# Fitting a helical minibinder to the sheet of CyaY

An exposed β-sheet is a difficult surface to grip: a binder must cover its nonpolar patches while satisfying the polar side chains and backbone groups around them. Here the sheet and its adjoining loops belong to CyaY, an iron-sulfur cluster assembly protein from Alphaproteobacteria. All structures and binding effects below are computed, not measured.

Target sequence: MHHSSLDQPPASRSSDPGTRKMTQPLDDSAFDAYAEATLQHLAERIEAALADADIDRQGPVMTITLEDDRQFVLNKHGPTHQLWLASPISGAGHYAWSGTSWLNTRGGGDLTAQLAQDLTAAVGHAVDLD

Starting 93-residue binder: MSEEEREKFVRAFREIFEAMEKQGDDVEDIIMVLLLYIKQFYPKISFSDFFKIAEKLAKHAEKEGYDFEELMNLALKYAERIEKELNEEEEQQ

Here is the predicted structure of the unmutated complex.
Amino acid sequence: MHHSSLDQPPASRSSDPGTRKMTQPLDDSAFDAYAEATLQHLAERIEAALADADIDRQGPVMTITLEDDRQFVLNKHGPTHQLWLASPISGAGHYAWSGTSWLNTRGGGDLTAQLAQDLTAAVGHAVDLD
Amino acid sequence: MSEEEREKFVRAFREIFEAMEKQGDDVEDIIMVLLLYIKQFYPKISFSDFFKIAEKLAKHAEKEGYDFEELMNLALKYAERIEKELNEEEEQQ
């Protein structure tokens, strides 16, 4: 006998659907903490890999400005618990926490890989953000 | 700030705008990025006021369509109006 997280034989349930709903408010705080740690980590790795890049933070927004003035924008989007990337290379990407990484909600991989790929294309040499 | 610096930011956003259009991104995403971009020129304007501008731009775009110049000009017009009002309030204090 198996259960999905939401729907059990109607007779039960104390646990599965209620647990999911209960964790949504707690997920706001966890989202913000994970998103902030991710932005801080990416900023540190970009500064190490690209000495001439400028990184600015304004509230939930991080802007990465390259030496040629191109810009990438990362935004903590609280209402959806996502990180949003706007890239002059790949356009917009919306990333949700999978439990281990930030994965594109429309497929196509994780945030760190996409940003590294875009920065590599923009600067013309490999950029490693891991 | 300077006209030269503003032109550089506008050019940077145009590249993002073109990539987002090519990918077929929603106009709401485009408007959000536009407003995050121009906030650099208007640091006194709160994010709350910028989000109100985003709603106005989105309604305009859905009713009448949009292009880069139209969205940029409207966003700047709203932002300049708000900055002027904020400066006038500051002078009264």

Each mutant is built from, and compared with, the best design so far, called the reference. Residues belong to the binder unless assigned to the target.

## F9L+V33N+Y37R+K39N

F9 in helix 1 rests on target Q71. In helix 2, V33 meets target A86, Y37 hydrogen-bonds to target Q71 and covers target V73, and K39 grazes target Q58. Relative to the reference, predicted binding deteriorates sharply. No reliable complex emerges, perhaps because several packing surfaces change at once.

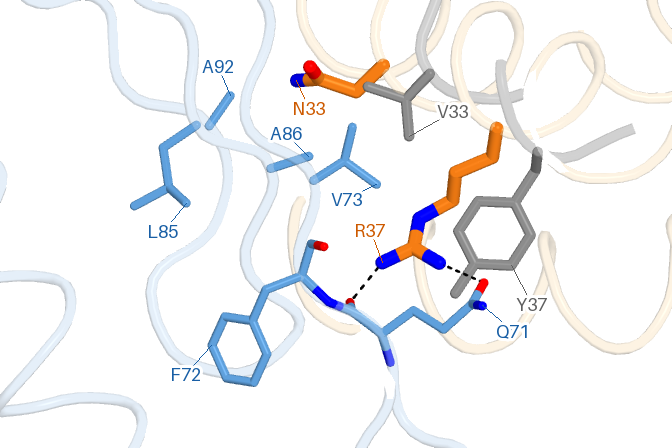
Y37R and V33N near target Q71, V73 and A86, with old side chains gray, new ones orange and target residues blue. Dashes in these pictures mark polar contacts in a single prediction; the text counts only contacts that most of the models share.

## A19V+D25F

A19 lies against target P88, while loop residue D25 hydrogen-bonds to the target's A92 backbone and pairs with its R106. The mutations are predicted to weaken binding greatly. The binder's placement becomes uncertain. Phenylalanine cannot make aspartate's polar bonds, though valine may also crowd the proline.

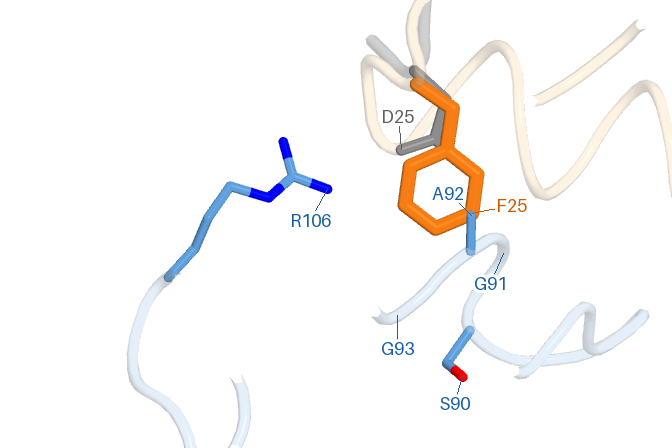
D25F, overlaid on the reference pose, near target A92 and R106.

## F9Y+Q23E

F9 contacts target Q71, and Q23 hydrogen-bonds to the backbone of target A92. This mutant appears to bind far less strongly in the model. It finds no convincing position. Glutamate lacks glutamine's hydrogen-bond donor, which could matter beside backbone carbonyls, but F9Y may share the responsibility.

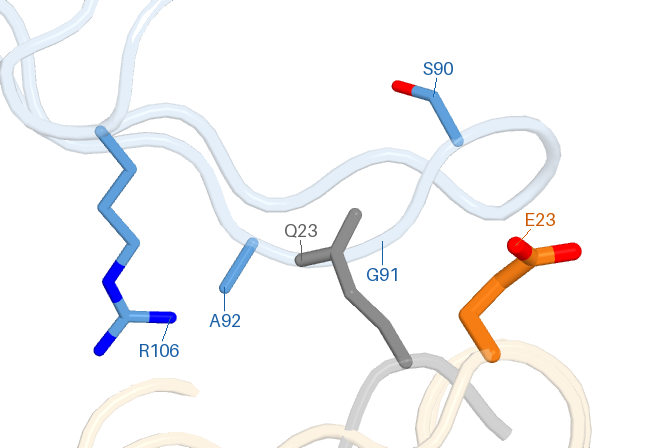
Q23E beside target S90, G91 and A92.

## K39R

K39 only brushes target Q58. Arginine here makes the binder bind worse in the prediction. The docking becomes unreliable, which such a marginal contact does not explain.

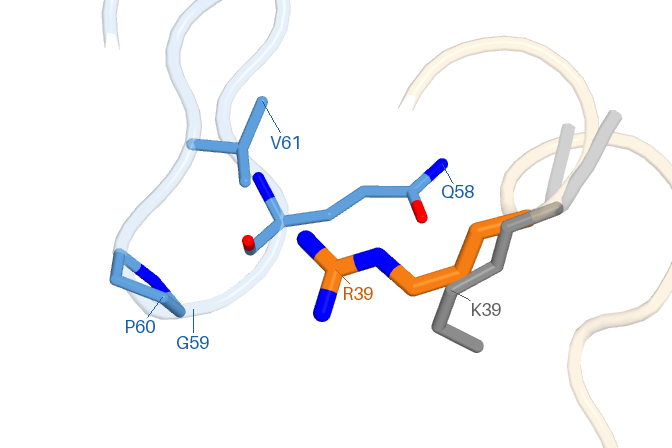
K39R, overlaid on the reference pose, near target Q58 and V61.

## E15P+N87E

E15 leans on target R70; N87, in helix 4, has no lasting target contact. The modelled complex is about as tight as the reference. P15 skims target P88 and E87 makes no steady contact, suggesting that the R70 contact is dispensable. The starting design remains the reference.

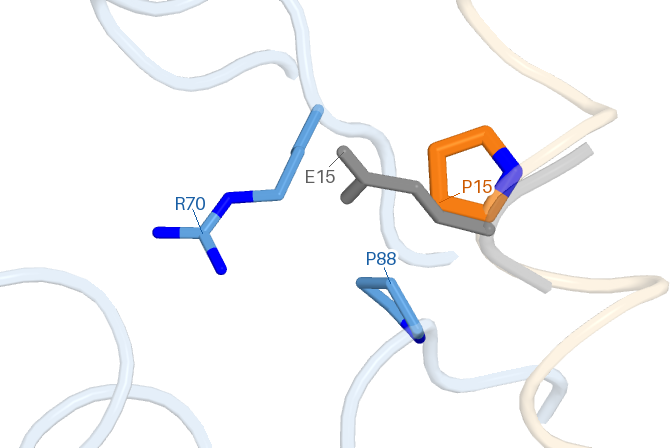
E15P with target R70 and P88.

## I16A

I16 in helix 1 sits against target A86 and P88. With alanine, predicted binding falls steeply. No dependable arrangement is found, probably because a methyl group is too small to fill this nonpolar contact.

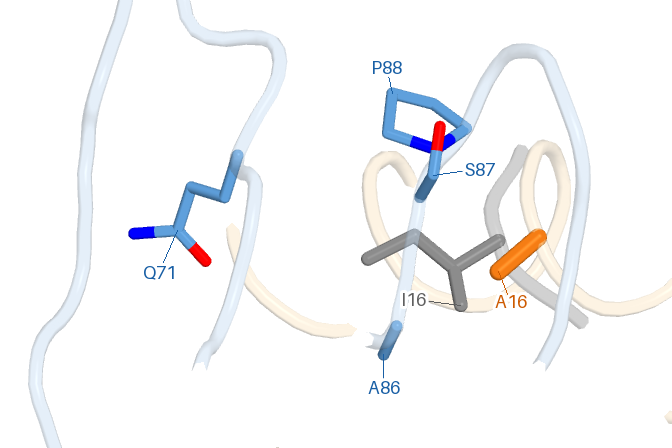
I16A facing target A86, S87 and P88.

## A12R+Q23K

A12 touches target Q71, and Q23 bonds to the target's A92 backbone. In the computational screen, this pair strengthens binding, and it becomes the reference.

R12 keeps the Q71 contact and reaches target D69, making a salt bridge and a backbone hydrogen bond. K23 donates hydrogen bonds to the backbones of target S90 and A92. Elsewhere, I16 gains contact with target S87 and Q40 bonds to target Q71. Both new side chains are long cationic donors that plausibly suit these oxygen-rich spots, but their contributions cannot be separated.

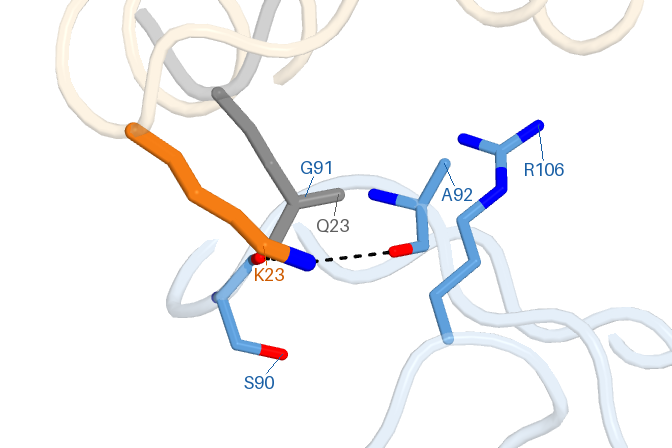
Q23K beside target S90, G91 and A92.

## I16V

I16 now touches target A86, S87 and P88. The valine mutant is predicted to bind far more strongly and is carried forward.

V16 keeps the target's S87 and P88, while Y37 takes up its A86; R12 loses its backbone hydrogen bond. Given the alanine result, the likely lesson is size: valine fills the space, yet may let the helices settle better than isoleucine does.

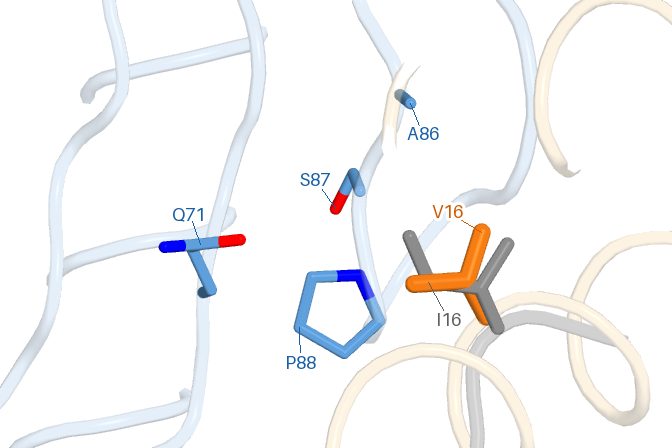
I16V facing target A86, S87 and P88.

## R12Y+K23L+D29L+F47Y

R12 pairs with target D69, K23 bonds to the target's loop backbone, D29 engages target H94 and R106, and F47 rests on target P60. Together, the mutations make predicted binding much worse. The model cannot place the binder with confidence, plausibly because charged anchors are removed across the interface.

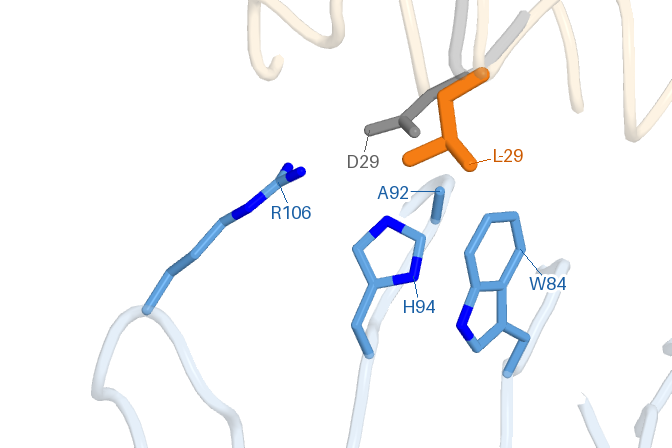
D29L, overlaid on the reference pose, near target H94 and R106.

## R12Y+E15I+V16Y+Y37I

R12 and E15 form salt bridges with target D69 and R70, respectively. V16 meets target S87 and P88, and Y37 spans target Q71, V73 and A86. The complex is predicted to be far looser than the reference. Its geometry is unresolved. Tyrosine may overfill position 16, and isoleucine cannot reproduce Y37's hydrogen bond to the target's Q71 backbone.

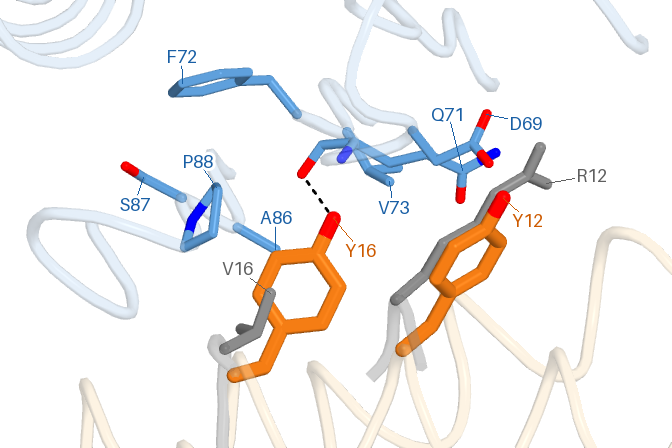
V16Y and R12Y near target D69, Q71 and P88.

## E15K+D25Q+Y37W+Q40R

E15 pairs with target R70 and D25 bonds to the target's A92 backbone. Y37 and Q40 both hydrogen-bond to target Q71, with Q40 also touching target T63. Computed binding deteriorates.

K15 still touches target R70, without the salt bridge, and Q25 keeps its backbone bond. W37 retains only target V73, R40 moves to target V61, and L36 gains target W84. Losing the bonds to Q71 is a plausible cost.

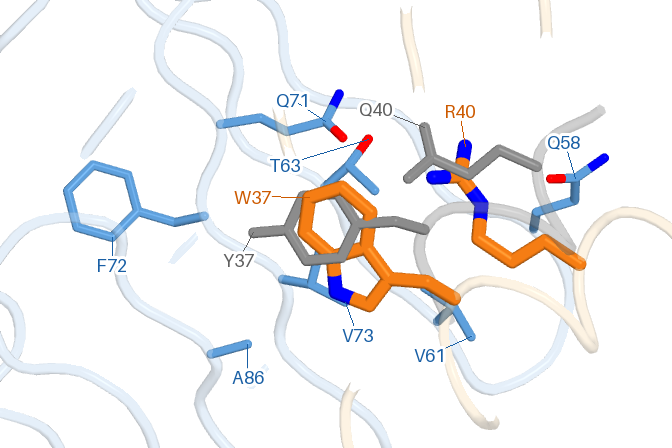
Y37W and Q40R near target V61, Q71 and V73.

## R11K+E15R+Q40K+F47Y

R11 pairs with target D69 and E15 with target R70; Q40 contacts target T63 and Q71, and F47 target P60. This set is predicted to weaken binding.

R15 and Y47 keep their neighbors, but K11 loses steady contact and K40 merely grazes target Q58. Y37 also loses its packing against target Q71 and A86. Preserving positive charge at position 11 apparently does not guarantee the salt bridge.

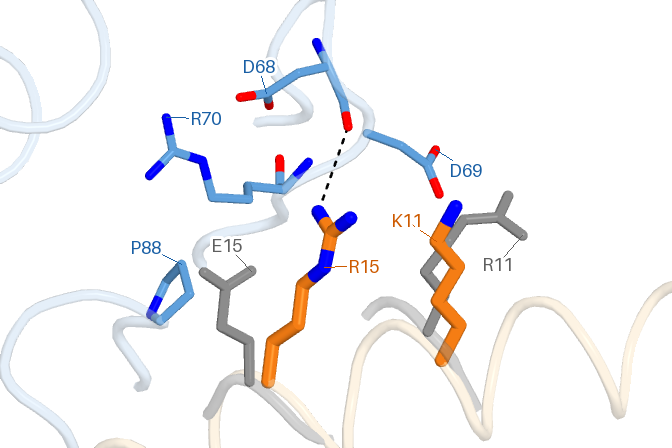
E15R and R11K near target D69 and R70.

## R11W+E15D+K23D+Q40N

R11 and E15 pair with target D69 and R70, K23 bonds to the target's S90 and A92 backbones, and Q40 to its Q71. This mutant seems, by calculation, to bind far more weakly. No trustworthy complex forms. Tryptophan cannot make a salt bridge, aspartate is poorly suited to facing carbonyls, and asparagine may be too short; any could contribute.

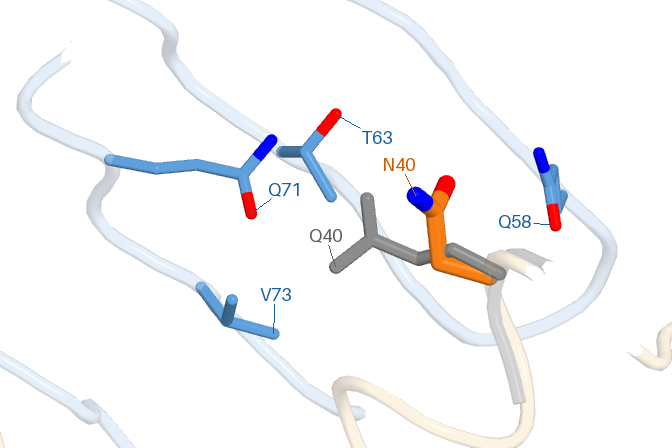
Q40N, overlaid on the reference pose, near target T63 and Q71.

## E15P+S48E+F51Y+E83N

E15 pairs with target R70, and F51 in helix 3 rests on target H77. S48 and E83 have no persistent target contact. These mutations improve predicted binding, and all are carried forward.

P15 now lies on target P88, Y51 stays on target H77, and F47 gains target V61. E48 and N83 make no steady contact, while D25 and D29 lose their hydrogen bonds to target A92 and H94. Better packing may outweigh those losses, but E15P was part of a neutral mutant earlier and cannot be credited alone.

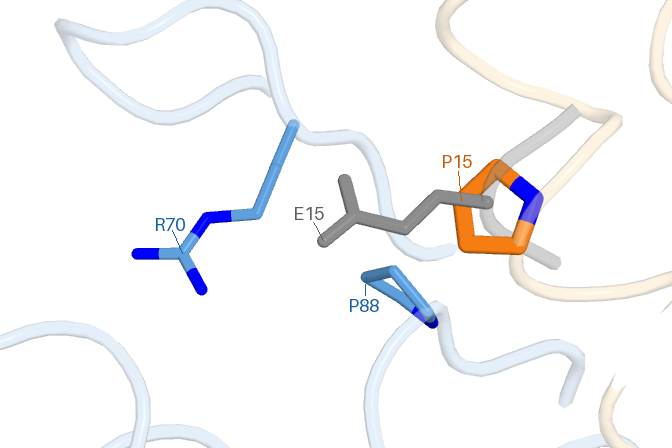
E15P with target R70 and P88.

## K8R

K8 now only skims target D69. The mutant complex is predicted to be about as tight as the reference, which stays in place. R8 is equally peripheral, perhaps because R11 and R12 already serve that carboxylate.

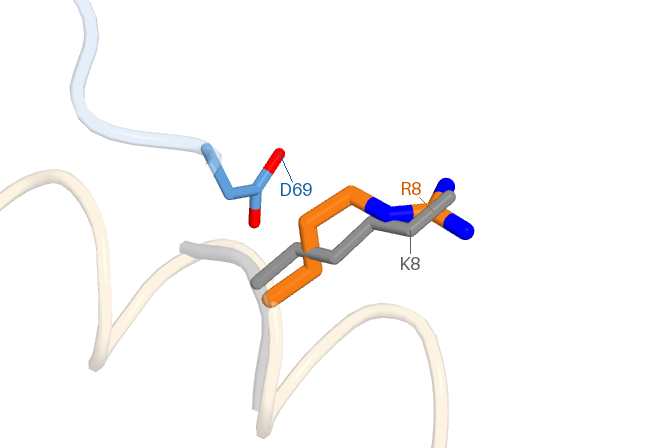
K8R near target D69.

## R11M+L36Q

R11 pairs with target D69, and L36 covers target V73 and N75. Predicted binding deteriorates greatly.

The binder shifts: M11 has no stable partner and Q36 moves onto target W84. R12 trades its salt bridge for a hydrogen bond to target Q71, Y37 lets go of Q71, and V16 picks up target A86. Removing a charge pair while making a greasy contact polar probably unseats the helices.

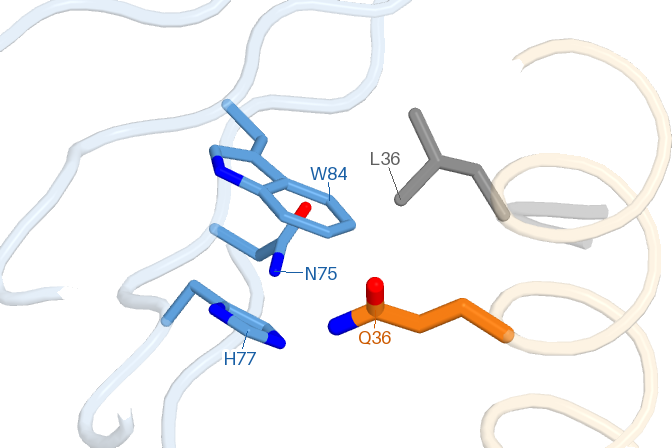
L36Q, with the previous binder overlaid on the new pose, near target N75, H77 and W84.

## F47T

F47 lies across target P60 and V61. Threonine is predicted to leave binding essentially unchanged, so the reference is kept. T47 makes no steady contact, but K39 now meets target V61 and may compensate.

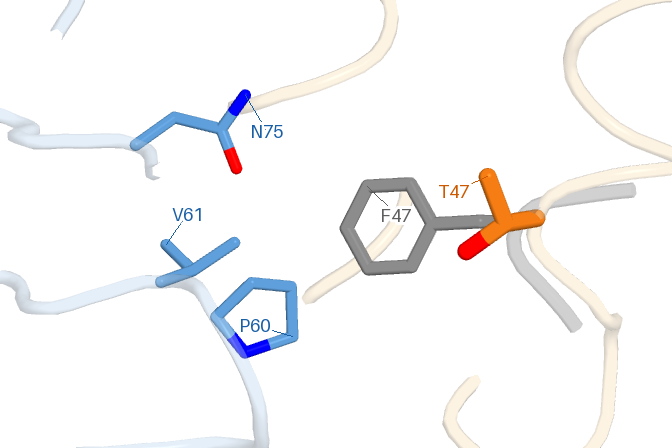
F47T near target P60 and V61.

## What CyaY asks of a binder

The best design carries A12R+E15P+I16V+Q23K+S48E+F51Y+E83N and is predicted to bind far better than the start, with a confidently modelled interface.

Final sequence: MSEEEREKFVRRFRPVFEAMEKKGDDVEDIIMVLLLYIKQFYPKISFEDFYKIAEKLAKHAEKEGYDFEELMNLALKYAERINKELNEEEEQQ

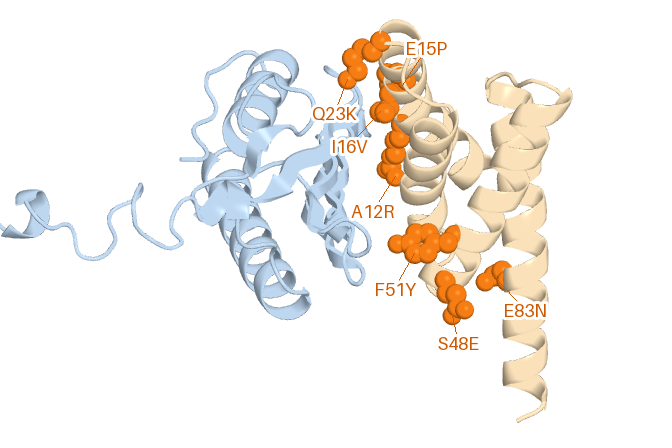
The final complex, with the target pale blue, the binder pale orange and side chains that differ from the start as orange spheres.

The predictions favor a closely fitted nonpolar center. The clearest evidence is at position 16, where valine suits target S87 and P88 better than isoleucine, and alanine appears too small. P15 joins it on P88, while M20 covers target G91 and A92, M32 target W84, and L36 target V73 and N75. Y37 supplies both a ring for packing and a hydroxyl for the target's Q71 backbone, with Q40 also bonding to Q71.

Around this center, the models favor R11 and R12 facing target D69, a donor such as K23 for the target's S90 and A92 backbones, and acidic D29 beside target R106. F47 and Y51 cover target P60, V61 and H77, although the ring at 47 appears optional.

The predictions argue against shrinking position 16 to alanine or placing arginine at 39. More tentatively, since these mutations came in groups, they discourage acids at 23, bulk at 16, a polar residue at 36, and replacing Y37, Q40 or the arginines facing target D69.